Substitutions in a minibinder against ribosomal protein bL21

The starting design is a 94-residue minibinder that lays a five-stranded sheet against its target, large ribosomal subunit protein bL21 from Fokinia. All structures and binding outcomes here are computed predictions, with no measurements behind them.

Target sequence: MFAVISEGAKQYLVSLGSVIKIERVNQNVGEKFECSNVIICSDGNESSMRKGKVVCEVTEHAKDDKILIFKKRRRHTYRRLRGHRQCVSFVKVVDIVLH

Starting design: GPFDSRGVTEESLASFFKEKFPGYEIKARKFSKDMHLLTIRAKDGTTKLLVIRLIGDFLNALIIDLKTMESRNFEGRPRSVEDVLRFLLERAQQ

Predicted starting complex, target first:
């Protein structure tokens, strides 16, 4: 049983129990929701590929700090740029339902 | 500039891959507006699934080996239907 999801510019293969990092969702930790980024679902065979849904459970909300490029000004040393934190959620795939 | 991607179809994918993979079972299916599925099945049952998304000139392909469940992602900016087909062929062969 697998699904293909979209995250950013890429597509990813996931299965039951996969933990994925996605854009922050509104559900609280422990809540289940239907993933919006689902492309296809399958029971493992090529003939079973169809639309479906993936149910995820939120395991964590976090901020995804980017690595700051350290830049040293010629006359001043120091100041690190405060990064733009991307709000993310870690979610576990708990069900894949073929339609 | 961008090319007319409407030439990427079930028919063009299937005919191109049938020519390049003689003896394989080739199936192409339009899955959505911007997405096609292509299966390449060898006689020994080894099957690759290509999940092909093409929006404008941005091509994204996920290639899955359905026996091992290993996958590889590829991106490109093809300039023609022929570029799309060749890009996919090169990645599908390895």
């Amino acid at each position: 049983m697998f699904a293909v999801i979209s995250e950013g510019a890429k597509q990813y293969l996931v299965s039951l129990g996969s933990v994925i990092k996605i854009e922050r969702v509104n559900q609280n930790v422990g809540e289940k929701f239907e993933c919006s980024n689902v492309i296809i679902c399958s029971d493992g065979n090529e003939s079973s590929m169809r639309k479906g849904k993936v149910v995820c459970e939120v395991t964590e909300h976090a901020k995804d700090d980017k690595i700051l490029i350290f830049k040293k000004r010629r006359r001043h040393t120091y100041r690190r740029l405060r990064g733009h934190r991307q709000c993310v959620s870690f979610v576990k795939v708990v069900d894949i339902v073929l339609h | 500039g961008p090319f007319d991607s409407r030439g990427v179809t079930e028919e063009s994918l299937a005919s191109f891959f049938k020519e390049k993979f003689p003896g394989y079972e080739i199936k192409a299916r339009k899955f959505s507006k911007d997405m096609h599925l292509l299966t390449i099945r060898a006689k020994d049952g080894t099957t690759k699934l290509l999940v092909i998304r093409l929006i404008g000139d941005f091509l994204n392909a996920l290639i899955i080996d359905l026996k091992t469940m290993e996958s590889r992602n590829f991106e490109g900016r093809p300039r023609s239907v022929e570029d799309v087909l060749r890009f996919l062929l090169e990645r599908a062969q390895q």

The binder's Leu62, Ile64, Leu66 and Met69 cover a hydrophobic patch formed by target Phe2, Val4 and Leu13. Binder Phe31, Met35, Leu37 and Leu49 meet a second patch around target Ile39, Ile40 and Met49. Target Gln11 makes hydrogen bonds with binder Val51, Asn60 and Asn73, and target Glu46 forms a salt bridge with binder Arg41. Each candidate carries one substitution in the working design, the best binder so far.

Relative to the starting design, K27R makes the predicted interaction neither stronger nor weaker. Neither lysine nor arginine keeps a contact with the target from this first-strand position, and Lys27 stays.

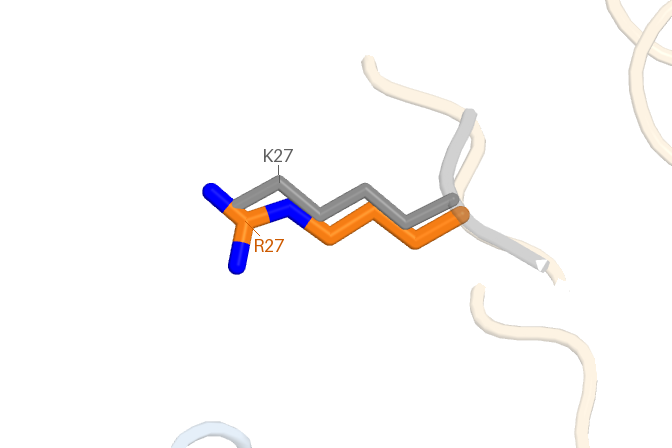
K27R, with the old side chain in gray and the new in orange; target residues, blue when shown, are too distant to appear. Here and below, any dashes link polar atoms that lie close in one sampled model; only those that persist from model to model count as bonds in the text.

The next candidate models F58Y, which appears to leave binding unaffected. On the fourth strand, Phe58 only grazes target Ala9, whereas tyrosine rests against it. Binder Val51 loses its backbone hydrogen bond to target Gln11, possibly offsetting the gain, and Phe58 is retained.

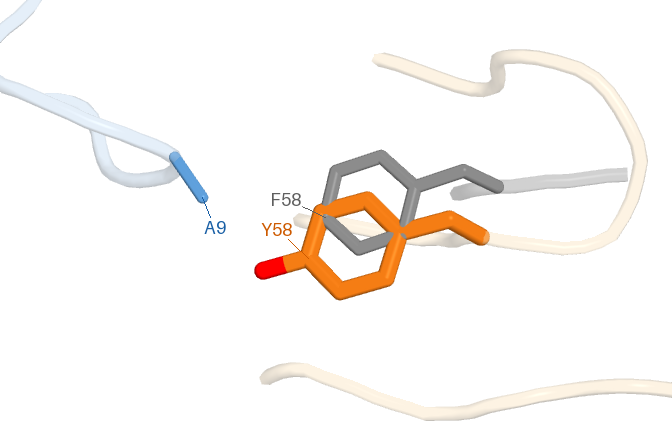
F58Y beside target Ala9.

With K43P, the predicted association seems to hold. This loop position has no lasting target contact with either residue. Binder Phe31 picks up target Ile39, to no evident benefit, and proline is not adopted.

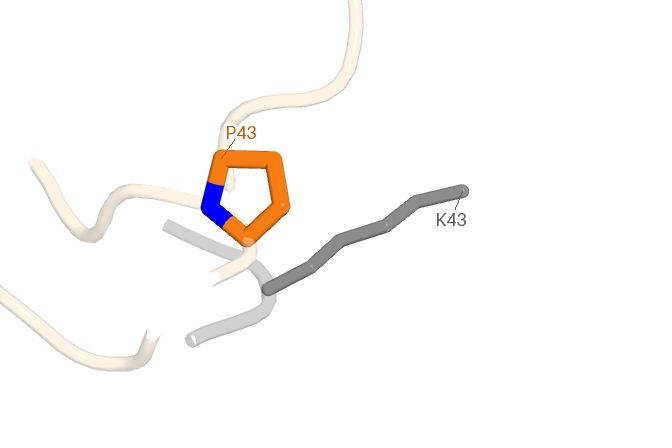
K43P, with no target residue near enough to draw.

The model estimates that R53K does not change binding. Arg53, on the third strand, hydrogen bonds to target Ser6, while the shorter lysine merely brushes target Ser6, Gly8 and Gln11. Nearby contacts rearrange, with binder Phe31 and Val51 gaining target Ile39 as others lapse. The Ser6 bond looks dispensable, though Arg53 stays.

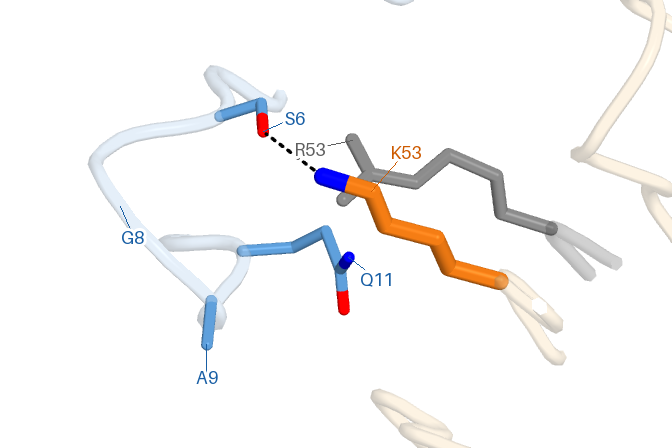
R53K with target Ser6, Gly8, Ala9 and Gln11.

L62K is flagged as probably far looser than the working design in the prediction. Leu62, on the fourth strand, lies against target Val4 and Gln11. The lysine variant cannot be placed reliably on the target, so its contacts are unknown. A likely cause is the cost of burying a charge in a hydrophobic patch, and leucine is kept.

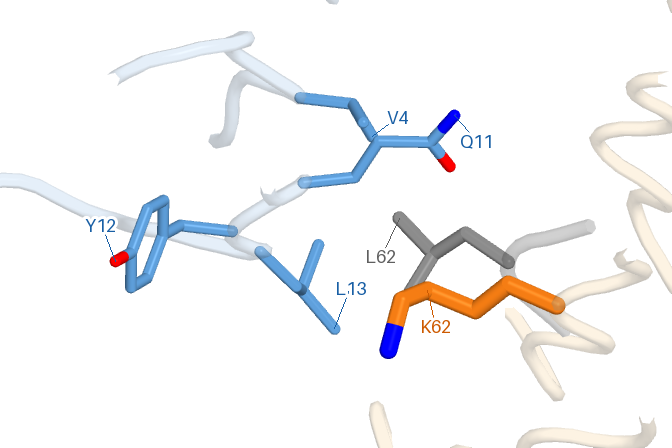
L62K with target Val4, Gln11, Tyr12 and Leu13.

Compared with the working design, K33E neither strengthens nor weakens the computed interaction. Neither side chain engages the target from this loop, which may be why reversing the charge matters so little. Lys33 remains.

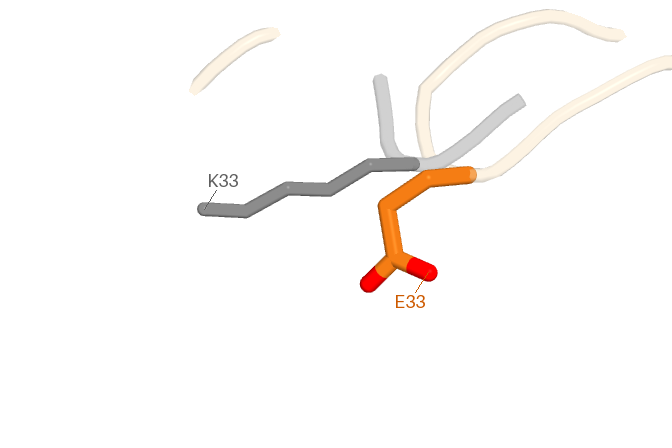
K33E, with no target residue within drawing range.

Modelled next is R29M, and binding appears unaffected. Arg29, on the first strand, donates a hydrogen bond to the backbone of target Met49. Methionine cannot replace that bond and finds no stable contact, while binder Leu49 gains one with target Phe2. The bond seems inessential, but the working design is unchanged.

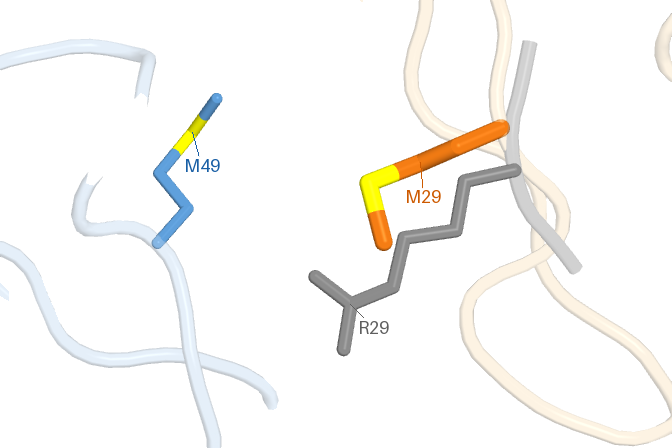
R29M near target Met49.

With R53L, the modelled association seems to stay level. Leucine gives up the hydrogen bond to target Ser6, and the binder shifts. Its Lys48, Leu50 and Ile52 now reach target Glu46, Met49 and Val4, respectively, while its Leu49 leaves Met49 and its Val51 and Asn60 lose hydrogen bonds to target Gln11. These exchanges may cancel, and the candidate is set aside.

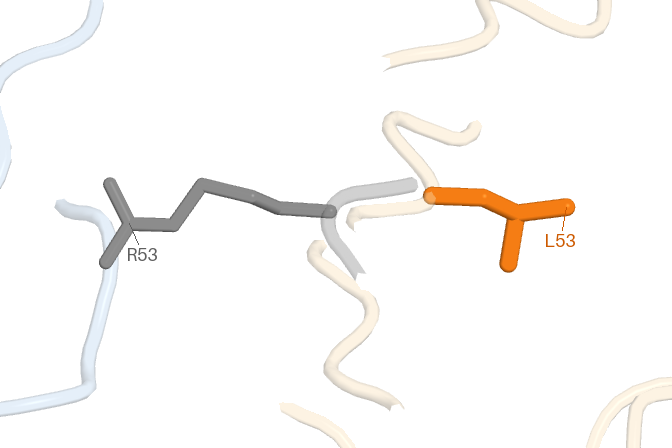
R53L, with the old binder overlaid on the new pose and no target residue close enough to draw.

The model estimates that E75N boosts binding. On the fifth strand, Glu75 only skims target Ala9 and Lys10, whereas Asn75 hydrogen bonds to the Ala9 backbone. An amide can donate a hydrogen bond where a carboxylate cannot, which plausibly suits this target loop. Binder Val51 also settles against target Gln11. Asn75 enters the working design.

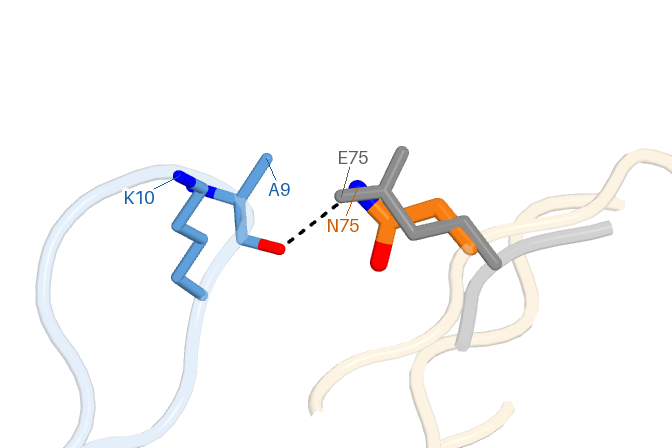
E75N beside target Ala9 and Lys10.

The prediction flags N73D as probably tighter than the working design. Both fifth-strand residues lie against target Lys10 and hydrogen bond to the backbone of target Gln11, though aspartate no longer packs against Gln11. Binder Leu62 gains target Leu13, and binder Asn60 loses a backbone hydrogen bond to Gln11. A negative charge near Lys10 may help, although no salt bridge is seen. Asp73 is carried forward.

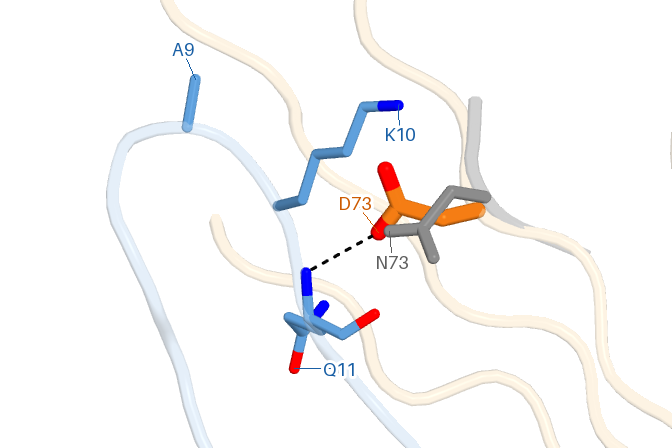
N73D with target Ala9, Lys10 and Gln11.

Relative to the working design, M35V makes the predicted interaction stronger. By now Met35, on the second strand, makes only glancing contact with target Gln11 and Ile39, whereas valine sits against Ile39. Binder Val51 gains target Val4, and binder Arg53 comes to rest on Gln11 and Ile39. Compact, branched valine suits a strand and may let the surfaces fit more closely. Val35 joins Asp73 and Asn75.

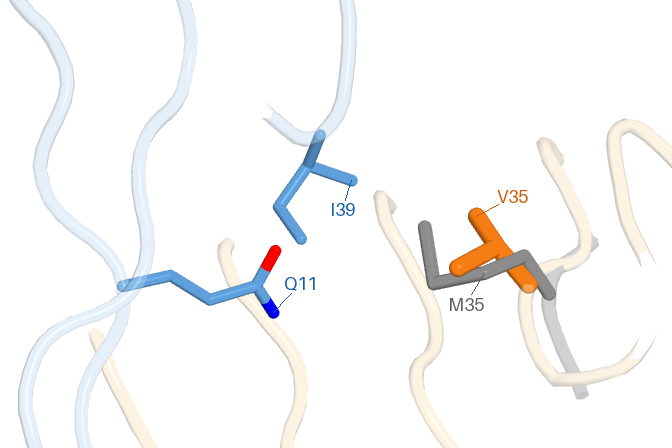
M35V with target Gln11 and Ile39.

What is modelled here is A61I, and it appears to leave binding as it is. Both residues barely reach target Gln11 from the fourth strand, so the extra bulk seems to add no useful surface. Binder Val51 loses touch with target Val4, and Ala61 stays.

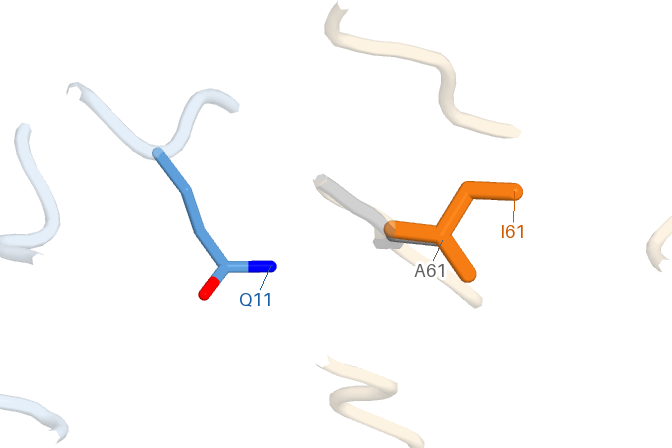
A61I near target Gln11.

With K27R, now tried in the updated working design, the predicted association seems to hold. Again neither residue has a persistent target contact, and lysine remains.

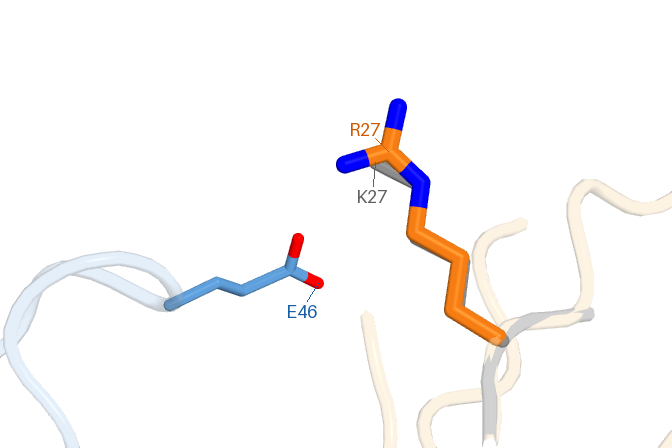
K27R with target Glu46.

By the model's estimate, D73A diminishes binding. Alanine loses both the contact with target Lys10 and the hydrogen bond to the backbone of target Gln11, which it only grazes. Binder Arg53 trades its packing against Gln11 and Ile39 for a hydrogen bond to target Ser6, and binder Asn60 stops packing against Gln11. A methyl group seems too small and nonpolar for this site, so Asp73 is kept.

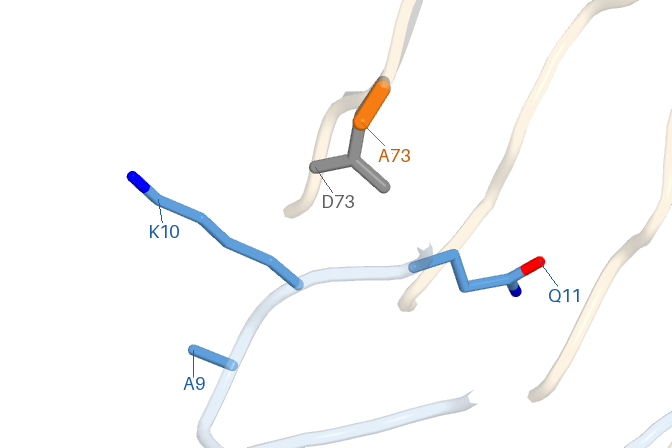
D73A with target Ala9, Lys10 and Gln11.

F58W is flagged as probably indistinguishable from the working design in predicted binding. Phe58 now rests on target Ala9, and tryptophan does the same. Binder Asn60 loses contacts along target Ala9, Lys10 and Gln11, and it is unclear why this carries no evident cost. Tryptophan is not adopted.

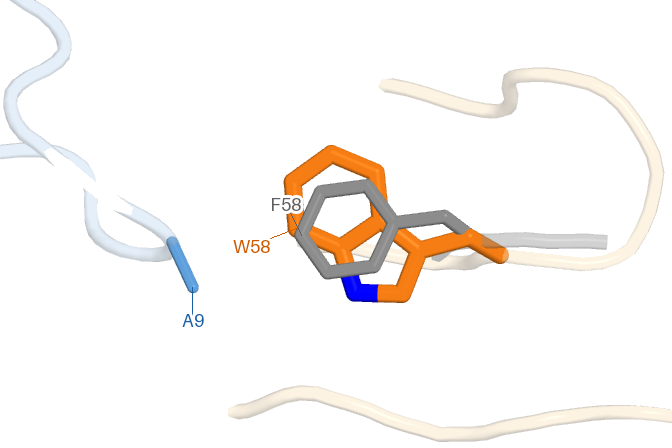
F58W beside target Ala9.

Against the working design, F58M makes the computed interaction neither stronger nor weaker. Methionine preserves the contact with target Ala9, suggesting that a ring is unnecessary. Binder Arg53 adds a hydrogen bond to the backbone of target Gly8, and binder Asn60 leans on Ala9, but the working design keeps Phe58.

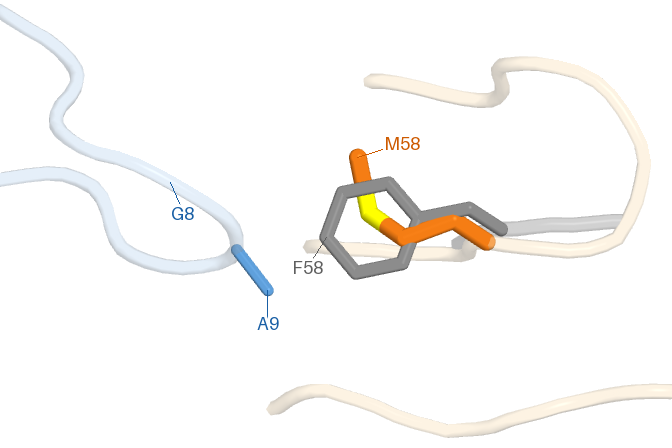
F58M with target Gly8 and Ala9.

Modelling F58L also appears to leave binding unaffected. Leucine covers target Ala9 as phenylalanine does. Binder Arg53 and Asn60 make the same gains as with methionine, while Arg53 lifts away from target Gln11 and Ile39. The small alanine surface seems to accept varied hydrophobic partners, and Phe58 stays.

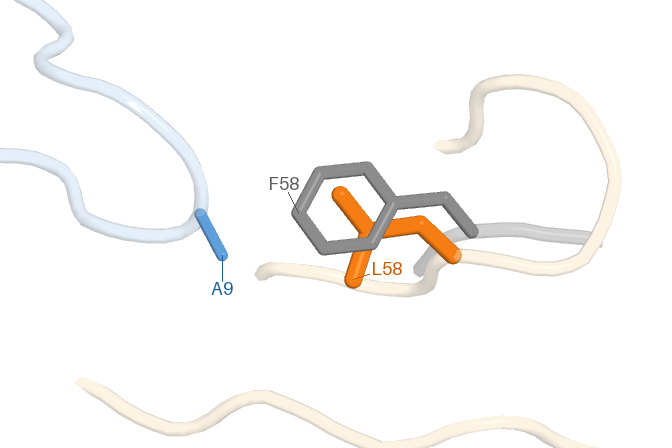
F58L beside target Ala9.

With D65N, the predicted association seems unchanged. Neither fourth-strand residue holds a target contact. Binder Thr47 gains target Glu46 while binder Arg53 loses target Ile39, and the substitution is not carried forward.

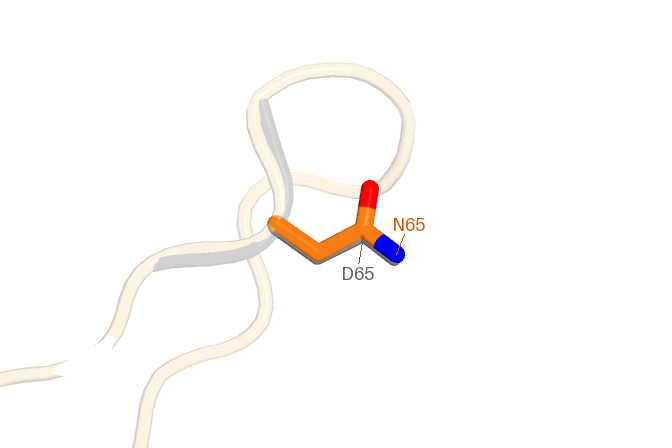
D65N, with no target residue close enough to show.

The best design overall combines E75N, N73D and M35V. It is predicted to bind far better than the starting design, and its interface is modelled with confidence.

Final design: GPFDSRGVTEESLASFFKEKFPGYEIKARKFSKDVHLLTIRAKDGTTKLLVIRLIGDFLNALIIDLKTMESRDFNGRPRSVEDVLRFLLERAQQ

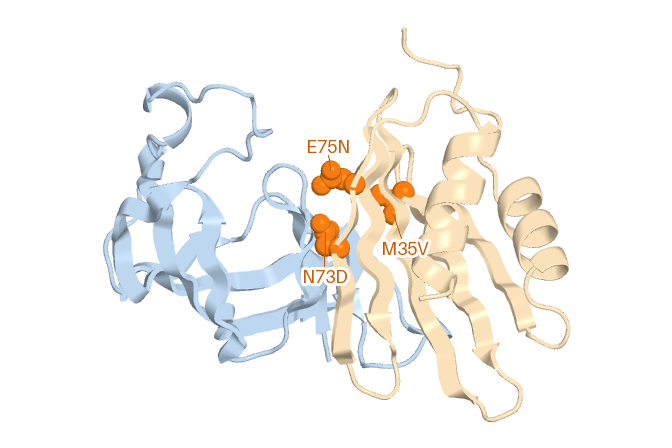
The whole final complex, with the target in pale blue, the binder in pale orange and the side chains that differ from the start as orange spheres.

The predictions favor short polar side chains along target Ala9, Lys10 and Gln11. Binder Asn75 bonds to the Ala9 backbone, and Asp73 lies against Lys10 while bonding to the Gln11 backbone, with binder Asn60 and Val51 adding further hydrogen bonds to this stretch. They also favor well-fitted hydrophobic residues, with binder Leu62 against target Val4, Gln11 and Leu13, and binder Val35 against target Ile39. The remaining hydrophobic cover of target Phe2, Leu13, Ile40 and Met49 persists, as does the salt bridge to Glu46, though no candidate tests them directly.

Binder position 58 tolerates various large, mostly nonpolar side chains, and the replacements tried at 29, 53, 61 and away from the interface make little predicted difference. The choices to avoid are alanine at 73, a return to the longer glutamate at 75 or methionine at 35, and above all lysine, and probably any charge, at 62.